A glutamine on a β-strand of the target, a DUF3077 domain-containing protein from Pseudomonadaceae, lies where the heavy and light chains of an antibody Fv meet, and both chains touch it.

Target sequence: MTEWVISYQKDNNTSTLDMNHDGRPSIEQATAFLLGWVRQNLPAGEYGAARDQHGDASSTELLRRYGITLSGIAEK

Starting Fv: VH: EVQLVQSGAEVKKPGESLKISCKGSGYSFSYYFIGWVRQMPGKGLEWMGMIFPHLSNIYYSEKFKVQVTISADKSISTAYLQWSSLKASDTAMYYCARVEYSTLGAYLYWGQGTLVTVSS VL: DIVMTQTPLSLSVTPGQPASISCRSSQSVVDRNGYTFLHWYLQKPGQSPQLLIYEVSKRASGVPDRFSGSGSGTDFTLKISRVEAEDVGVYYCMQVLQAPYTFGQGTKVEIK

Here is the predicted structure of the unmutated complex.
């Protein structure tokens, strides 16, 4: 287990969240972790219309419900 | 190997429209921010904005928000910068750049630049 | 907007001598978790910018160890321990904590 920092965009700000993971998390793994945290810690809203139905569900929920986009996965 | 290849140099007149492109290859295009950076002749770098292609979420510098349109076409792995009506002051070099996840938002990969010249 | 101010704007260096470039932000570029969103780029003559240093002090792949970065909060420094001819170009600091992301004005480094 090593500690990683994921960064995300919300509004005009970059924010971070620490994540423990064996090896570098994939984009999908980091996105799912971020969504899990966001669901419990940030207020939901409505930030966009329905988009491409082939989009990743976690990324879509982050954007539509929370206005959040993943921007980084760095080693701590 | 990650590459960003931009469209060729443009010579335009004031009032004309223009759309320049930045094609990404060697990575999963949709899941990385692409930023646009302007460099006026003899001047420094200015961040114009960025797009996350998967969801088409766009962040603009307020200075450029009404002057340009940023867009992307995921099906051909291409980001765009577009003017509806060019001005002489739009004469500049325009770079696209891709965020590197391991660097907390730094731009590691850059296109070769597109020179746009606007003169009567 | 976070304004990034570099000093000096121009620097003429004898080969083999050190160089130091200052970058000051108008407000903190550190997030509430202590991560610093400050990066340095080099633009060599006729080339696209290239990442040199990220997160204040981390060298990008292939960047020689004569380049080092330091600082905290609002005050940052890029140092070249021994300037070589290939180091000629314009150096930019950049913050990516808050959109619009902003560059410093650039510091032109020349060989004397």

All structures and effects on binding are computational predictions, and none is measured. Antibody residues carry the prefix H: or L: and are numbered sequentially along each chain; target residues have no prefix. Around that glutamine, Gln9, the light chain follows Asn12 to Asp18, while the heavy chain covers Thr69 to Ala74 and nearby helices. Each round modifies the best design so far, the parent, and only predicted improvements are carried forward.

## Round 1: L:Phe37Asn

Our model suggests that L:Phe37Asn, in CDR-L1, severely hinders recognition of the target. The phenylalanine lies against Thr14 and Thr16, whereas the variant cannot be placed on the target with confidence. A small polar amide is probably a poor substitute for a ring covering these threonines.

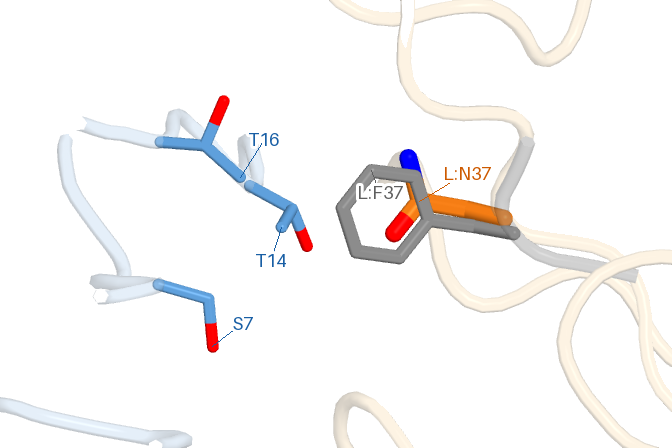
L:Phe37Asn, with the old side chain in gray, the new one in orange, and target residues Ser7, Thr14 and Thr16 in blue. Dashes in these pictures mark polar contacts in a single prediction; the text counts only contacts that most of the models share.

## Round 2: L:Tyr101Leu

With L:Tyr101Leu applied in CDR-L3, binding is predicted to be maintained. Gln9 loses its hydrogen bond from the tyrosine and its packing with H:Met50. New contacts may compensate: H:Tyr31 and L:Asp31 bond to the backbones of Asp56 and Thr16, respectively, and H:His54 meets Ser59.

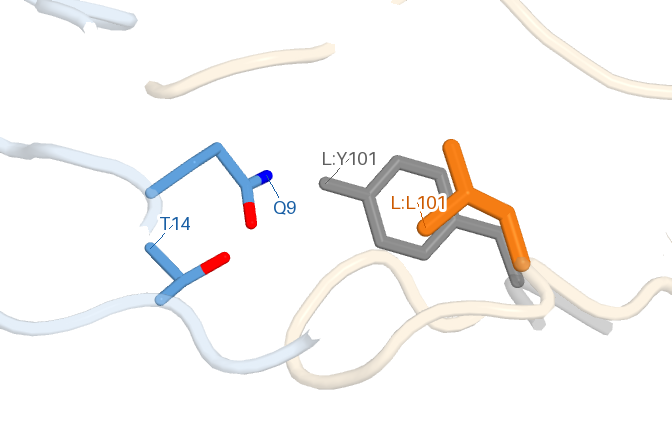
L:Tyr101Leu beside Gln9 and Thr14.

## Round 3: H:Tyr101Met

The substitution modeled here is H:Tyr101Met, in CDR-H3, and it appears to enhance binding. Methionine keeps the backbone hydrogen bond with Ile73 and the packing against Ile27, Gly72 and Ile73, but gives up Leu70 and Ser71. Elsewhere, H:His54 gains a bond to Asp56, while H:Tyr32 leaves Ile27 and H:Leu104 leaves Val5. These contacts do not readily explain the gain. The variant becomes the parent.

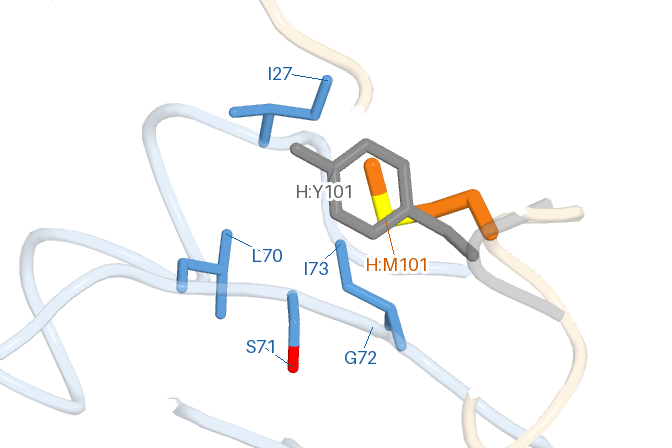
H:Tyr101Met with Ile27 and Leu70 to Ile73.

## Round 4: L:Asn33Ser

The affinity of the CDR-L1 variant L:Asn33Ser is estimated to be lower than the parent's. Asparagine hydrogen-bonds to both the side chain and the backbone of Thr16. Serine keeps only the side-chain bond, probably because its short hydroxyl cannot bridge the two as an amide can.

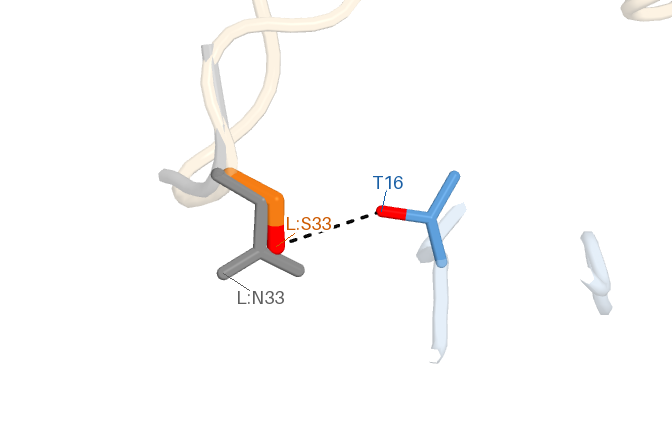
L:Asn33Ser next to Thr16.

## Round 5: L:Tyr101Arg

For L:Tyr101Arg, predicted affinity is similar to the parent's. The tyrosine bonds to Gln9 and Thr14 in this parent, and arginine only grazes them. Since leucine is also tolerated, the hydroxyl's bonds seem to contribute little.

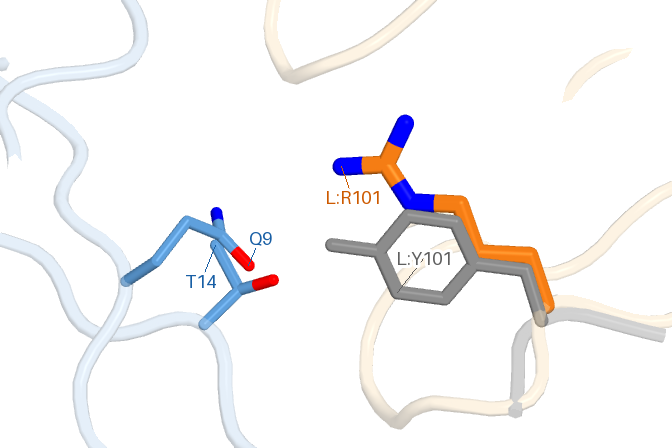
L:Tyr101Arg near Gln9 and Thr14.

## Round 6: H:Ser102Ala

Our model suggests that H:Ser102Ala, in CDR-H3, does not affect recognition. Serine merely skims Arg24, Ile73, Ala74 and Glu75, and alanine does the same for all but Glu75. With no firm target partner, the hydroxyl looks dispensable.

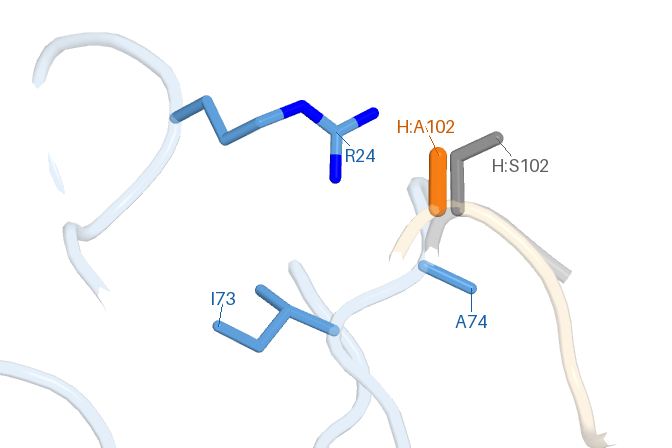
H:Ser102Ala with Arg24, Ile73 and Ala74.

## Round 7: L:Tyr35Arg

With L:Tyr35Arg applied in CDR-L1, binding is expected to be greatly reduced. Tyrosine rests against Val5, Thr16 and Lys76 and hydrogen-bonds to Asp18. Arginine retains only Val5 and adds a bond to the Glu75 backbone. H:Met101 also loses its packing with Ile27 and Ile73, and H:His54 its bond to Asp56. A flexible cation probably replaces the ring poorly, especially near the positive Lys76.

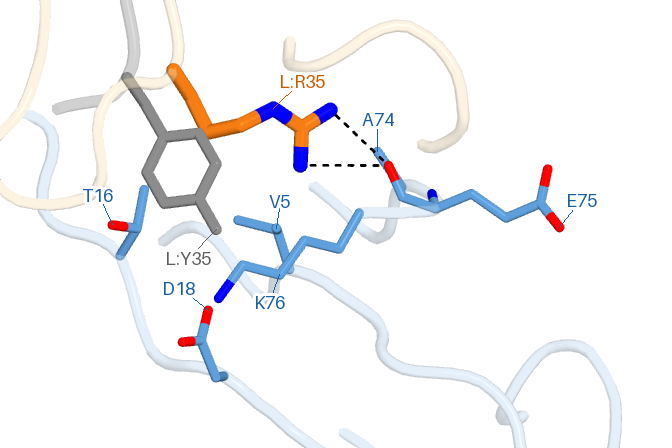
L:Tyr35Arg among Val5, Thr16, Asp18, Glu75 and Lys76.

## Round 8: H:Ser56Asp

Modeled next is H:Ser56Asp, in CDR-H2, which appears to leave binding unaffected. Serine touches Arg51, but aspartate makes no lasting target contact despite its complementary charge. H:Tyr32 meanwhile regains Ile27. An acid near this loop arginine evidently does not guarantee a salt bridge.

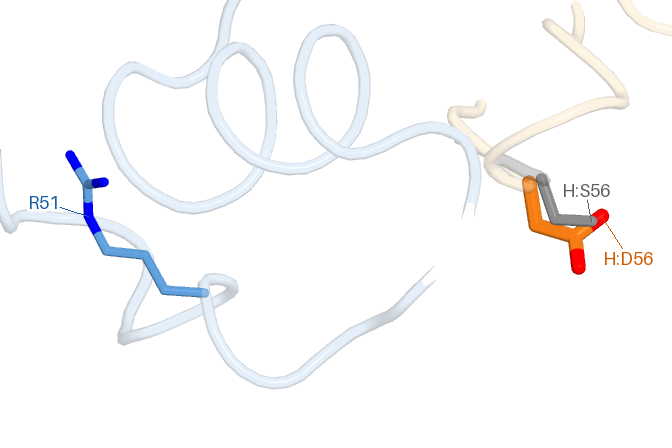
H:Ser56Asp near Arg51.

## Round 9: H:Ser102Val and L:Asp31Asn

The variant combining H:Ser102Val and L:Asp31Asn is estimated to have lower affinity than the parent. Valine settles against Arg24, which serine only brushes. In CDR-L1, asparagine preserves the aspartate's hydrogen bond to Thr16, but L:Phe37 loses contact with that threonine. Either the branched side chain or the lost charge could be responsible.

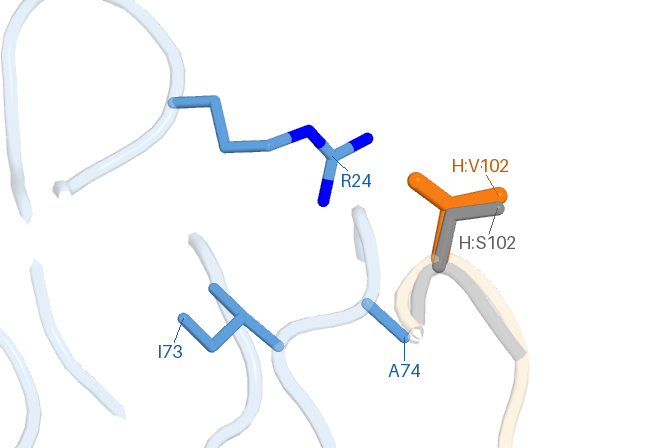
H:Ser102Val with Arg24, Ile73 and Ala74.

## Round 10: L:Leu97Tyr

For L:Leu97Tyr, in CDR-L3, computed affinity falls below the parent's. Both residues hydrogen-bond to Thr14 through their backbone, so the contacts leave the loss unexplained. The larger ring may be harder for the loop to accommodate.

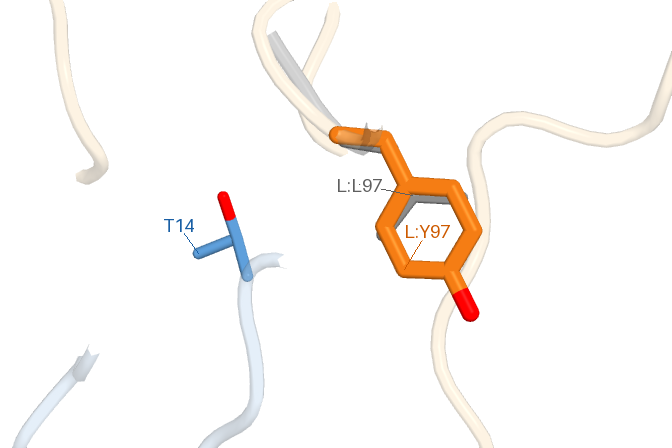
L:Leu97Tyr beside Thr14.

## Round 11: L:Tyr35Gly and L:Ala99Val

Our model suggests that L:Tyr35Gly together with L:Ala99Val hinders recognition. Glycine gives up Val5, Asp18 and Lys76 and scarcely reaches Thr16, while valine, in CDR-L3, keeps alanine's backbone bond and packing with Asn12. Among other shifts, L:Asn33 trades its bond to the Thr16 backbone for one to Asp18, and H:Phe33 leaves Gln9. The missing ring is the likelier cause, although it is not isolated here.

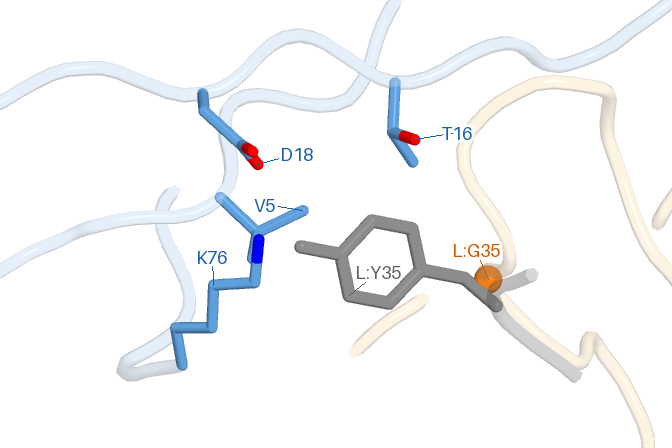
L:Tyr35Gly with Val5, Thr16, Asp18 and Lys76.

## Round 12: H:Gly105Asn

With H:Gly105Asn applied in CDR-H3, binding is predicted to be enhanced. Glycine has no stable target contact, whereas asparagine lies against Ser71 and hydrogen-bonds to it. H:Met101 now reaches Ser71 too, and H:Tyr32 returns to Ile27. The amide plausibly fills unused space while giving the serine hydroxyl a polar partner. The substitution is carried forward.

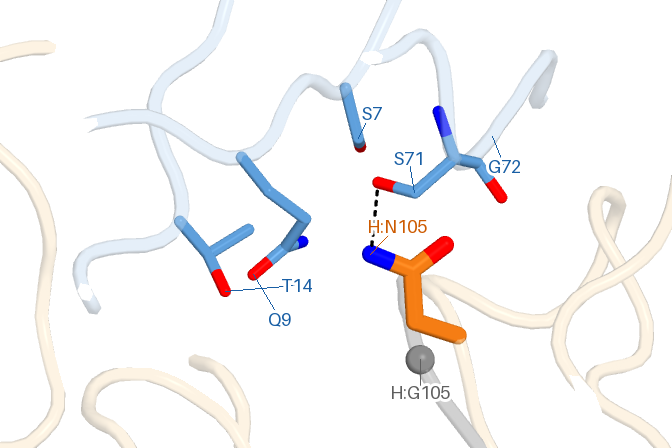
H:Gly105Asn among Ser7, Gln9, Thr14, Ser71 and Gly72.

## Round 13: H:Leu104Tyr and L:Ala99Gln

The pair modeled here is H:Leu104Tyr and L:Ala99Gln, and it appears to enhance binding. In CDR-H3, leucine only grazes Val5, Ser7 and Ala74, while tyrosine covers Val5 and Ala74 and bonds to the Glu75 backbone. Glutamine retains the Asn12 contacts and adds a hydrogen bond to Gln9. H:Tyr59 gains a bond to Thr69, and L:Gln98 loses one to Asn13. The longer reach of either new side chain could explain the gain, and both enter the parent.

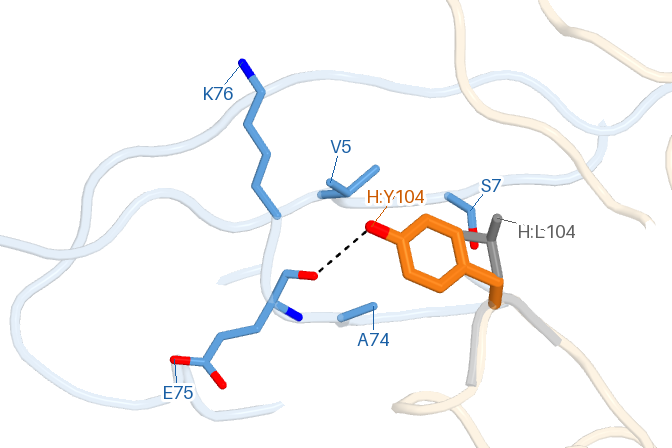
H:Leu104Tyr with Val5, Ser7, Ala74 and Glu75.

## Round 14: H:Phe52Val

The affinity of the CDR-H2 variant H:Phe52Val is estimated to be close to the parent's. Phenylalanine leans on Thr69, which valine hardly reaches. The bonds from H:His54 to Asp56 and H:Tyr59 to Thr69 also disappear, as does the H:Met101 contact with Ser71, suggesting that none is essential.

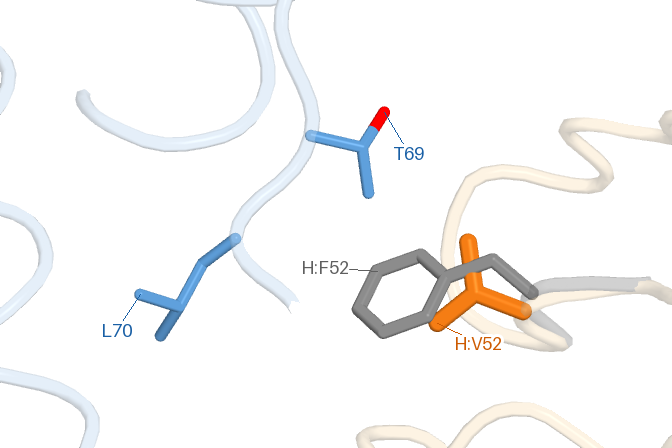
H:Phe52Val beside Thr69 and Leu70.

## Round 15: H:Met101Tyr

For the reversion H:Met101Tyr, predicted affinity is similar to the parent's. Tyrosine makes all of methionine's contacts and adds Leu70. Methionine's earlier advantage thus seems to depend on its surroundings, which now include H:Tyr104 and H:Asn105. The parent keeps methionine.

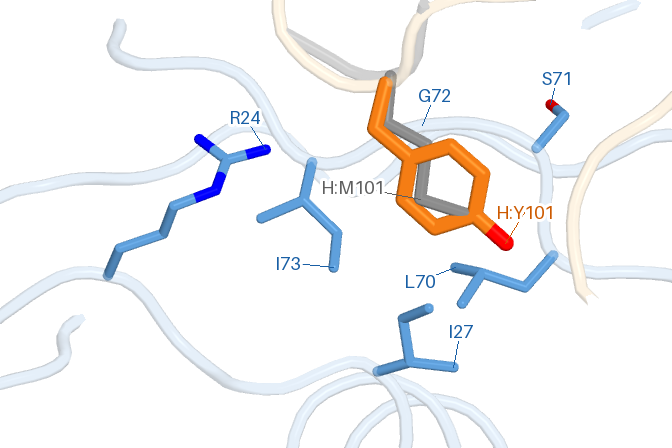
H:Met101Tyr with Ile27 and Leu70 to Ile73.

## Round 16: H:Met101Glu

Our model suggests that H:Met101Glu hinders recognition. Glutamate keeps the Gly72 contact and the backbone bond with Ile73, and forms a salt bridge with Arg24, but loses the packing against Ile27, Ser71 and Ile73. The ion pair probably cannot repay the loss of the nonpolar surface that methionine and tyrosine both supply.

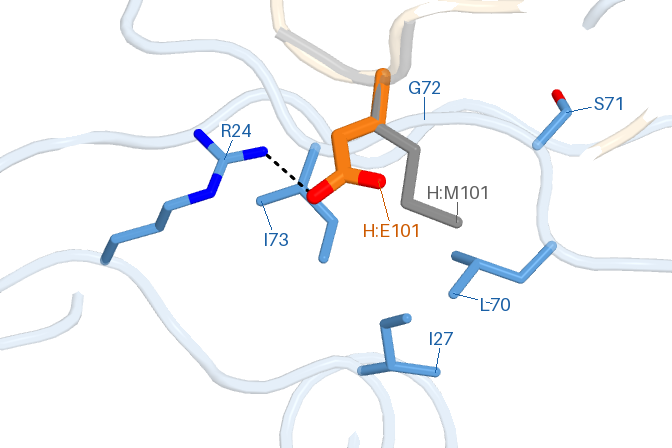
H:Met101Glu with Arg24, Ile27 and Leu70 to Ile73.

## Round 17: H:Tyr104Val and L:Gln99Tyr

With H:Tyr104Val and L:Gln99Tyr applied, binding is expected to be sharply reduced. Valine loses Val5 and the Glu75 bond, and only brushes Ser7, Thr14 and Ala74. L:Tyr99 reproduces glutamine's contacts with Gln9 and Asn12. Packing also thins around Ile27 and Ser71, though new hydrogen bonds form to Thr14 and Asp18. This points toward the shortened heavy-chain residue, but a cost from L:Tyr99 cannot be excluded.

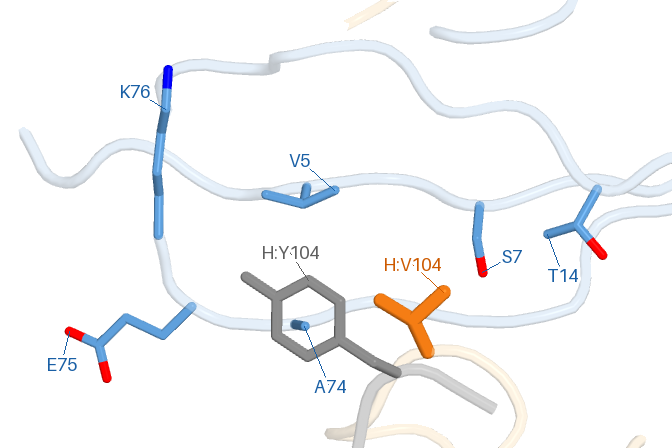
H:Tyr104Val among Val5, Ser7, Thr14, Ala74 and Glu75.

## Round 18: H:Ser56Asn and L:Val96Thr

Modeled together, H:Ser56Asn and L:Val96Thr appear to impair binding. Asparagine exchanges serine's faint contact with Arg51 for an equally faint one with Gln53, and threonine, in CDR-L3, keeps valine's backbone bond to Thr14. H:Tyr59 shifts from Thr69 to Gln9, and H:Met101 leaves Ser71. Similar losses are tolerated in round 14, so the cause remains unclear.

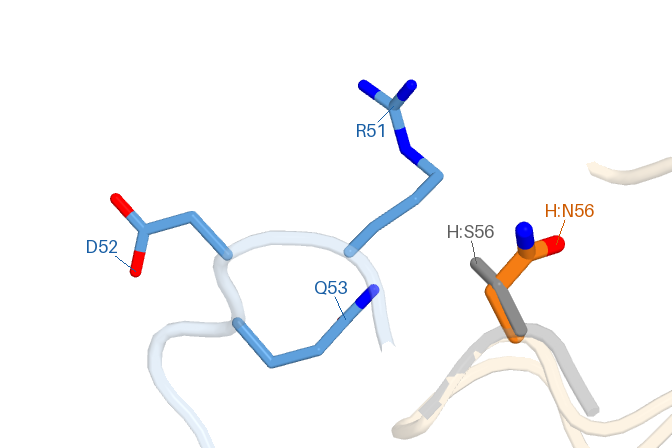
H:Ser56Asn near Arg51, Asp52 and Gln53.

## The resulting design

The best design is that of round 13, carrying H:Tyr101Met, H:Leu104Tyr, H:Gly105Asn and L:Ala99Gln. It is predicted to bind far better than the starting Fv, with a confidently modeled interface.

Final Fv: VH: EVQLVQSGAEVKKPGESLKISCKGSGYSFSYYFIGWVRQMPGKGLEWMGMIFPHLSNIYYSEKFKVQVTISADKSISTAYLQWSSLKASDTAMYYCARVEMSTYNAYLYWGQGTLVTVSS VL: DIVMTQTPLSLSVTPGQPASISCRSSQSVVDRNGYTFLHWYLQKPGQSPQLLIYEVSKRASGVPDRFSGSGSGTDFTLKISRVEAEDVGVYYCMQVLQQPYTFGQGTKVEIK

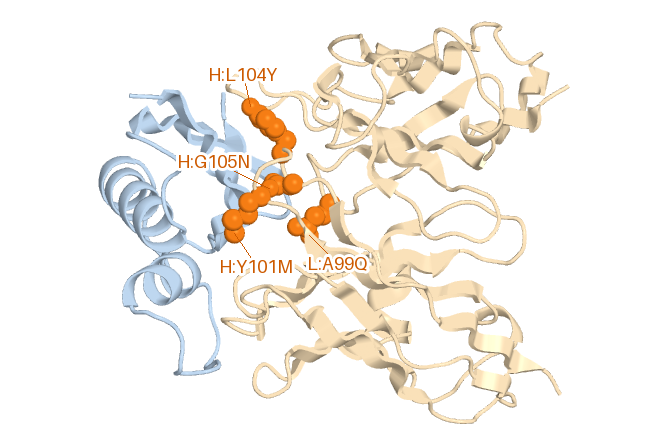
The final complex, with the target in pale blue, the Fv in pale orange, and side chains that differ from the start as orange spheres.

The predictions favor a light chain that holds the Thr14 to Asp18 strand, with aromatic rings at L:Tyr35 and L:Phe37 and an amide at L:Asn33. CDR-L3 adds backbone hydrogen bonds to Asn12 and Thr14, with leucine preferred to tyrosine at L:97. In CDR-H3, they favor a large, mostly nonpolar residue at H:101 against Ile27 and Ile73, and asparagine at H:105 to partner Ser71. H:Tyr104, over Val5 and Ala74, and L:Gln99, reaching Gln9, are favored as a pair.

Positions H:52, H:56, H:102 and L:101 tolerate the single substitutions tried, without predicted gain. The models disfavor removing the CDR-L1 rings, shortening L:Asn33, and replacing the packing residues at L:35 or H:101 with the charged side chains tested, even when a new hydrogen bond or salt bridge results.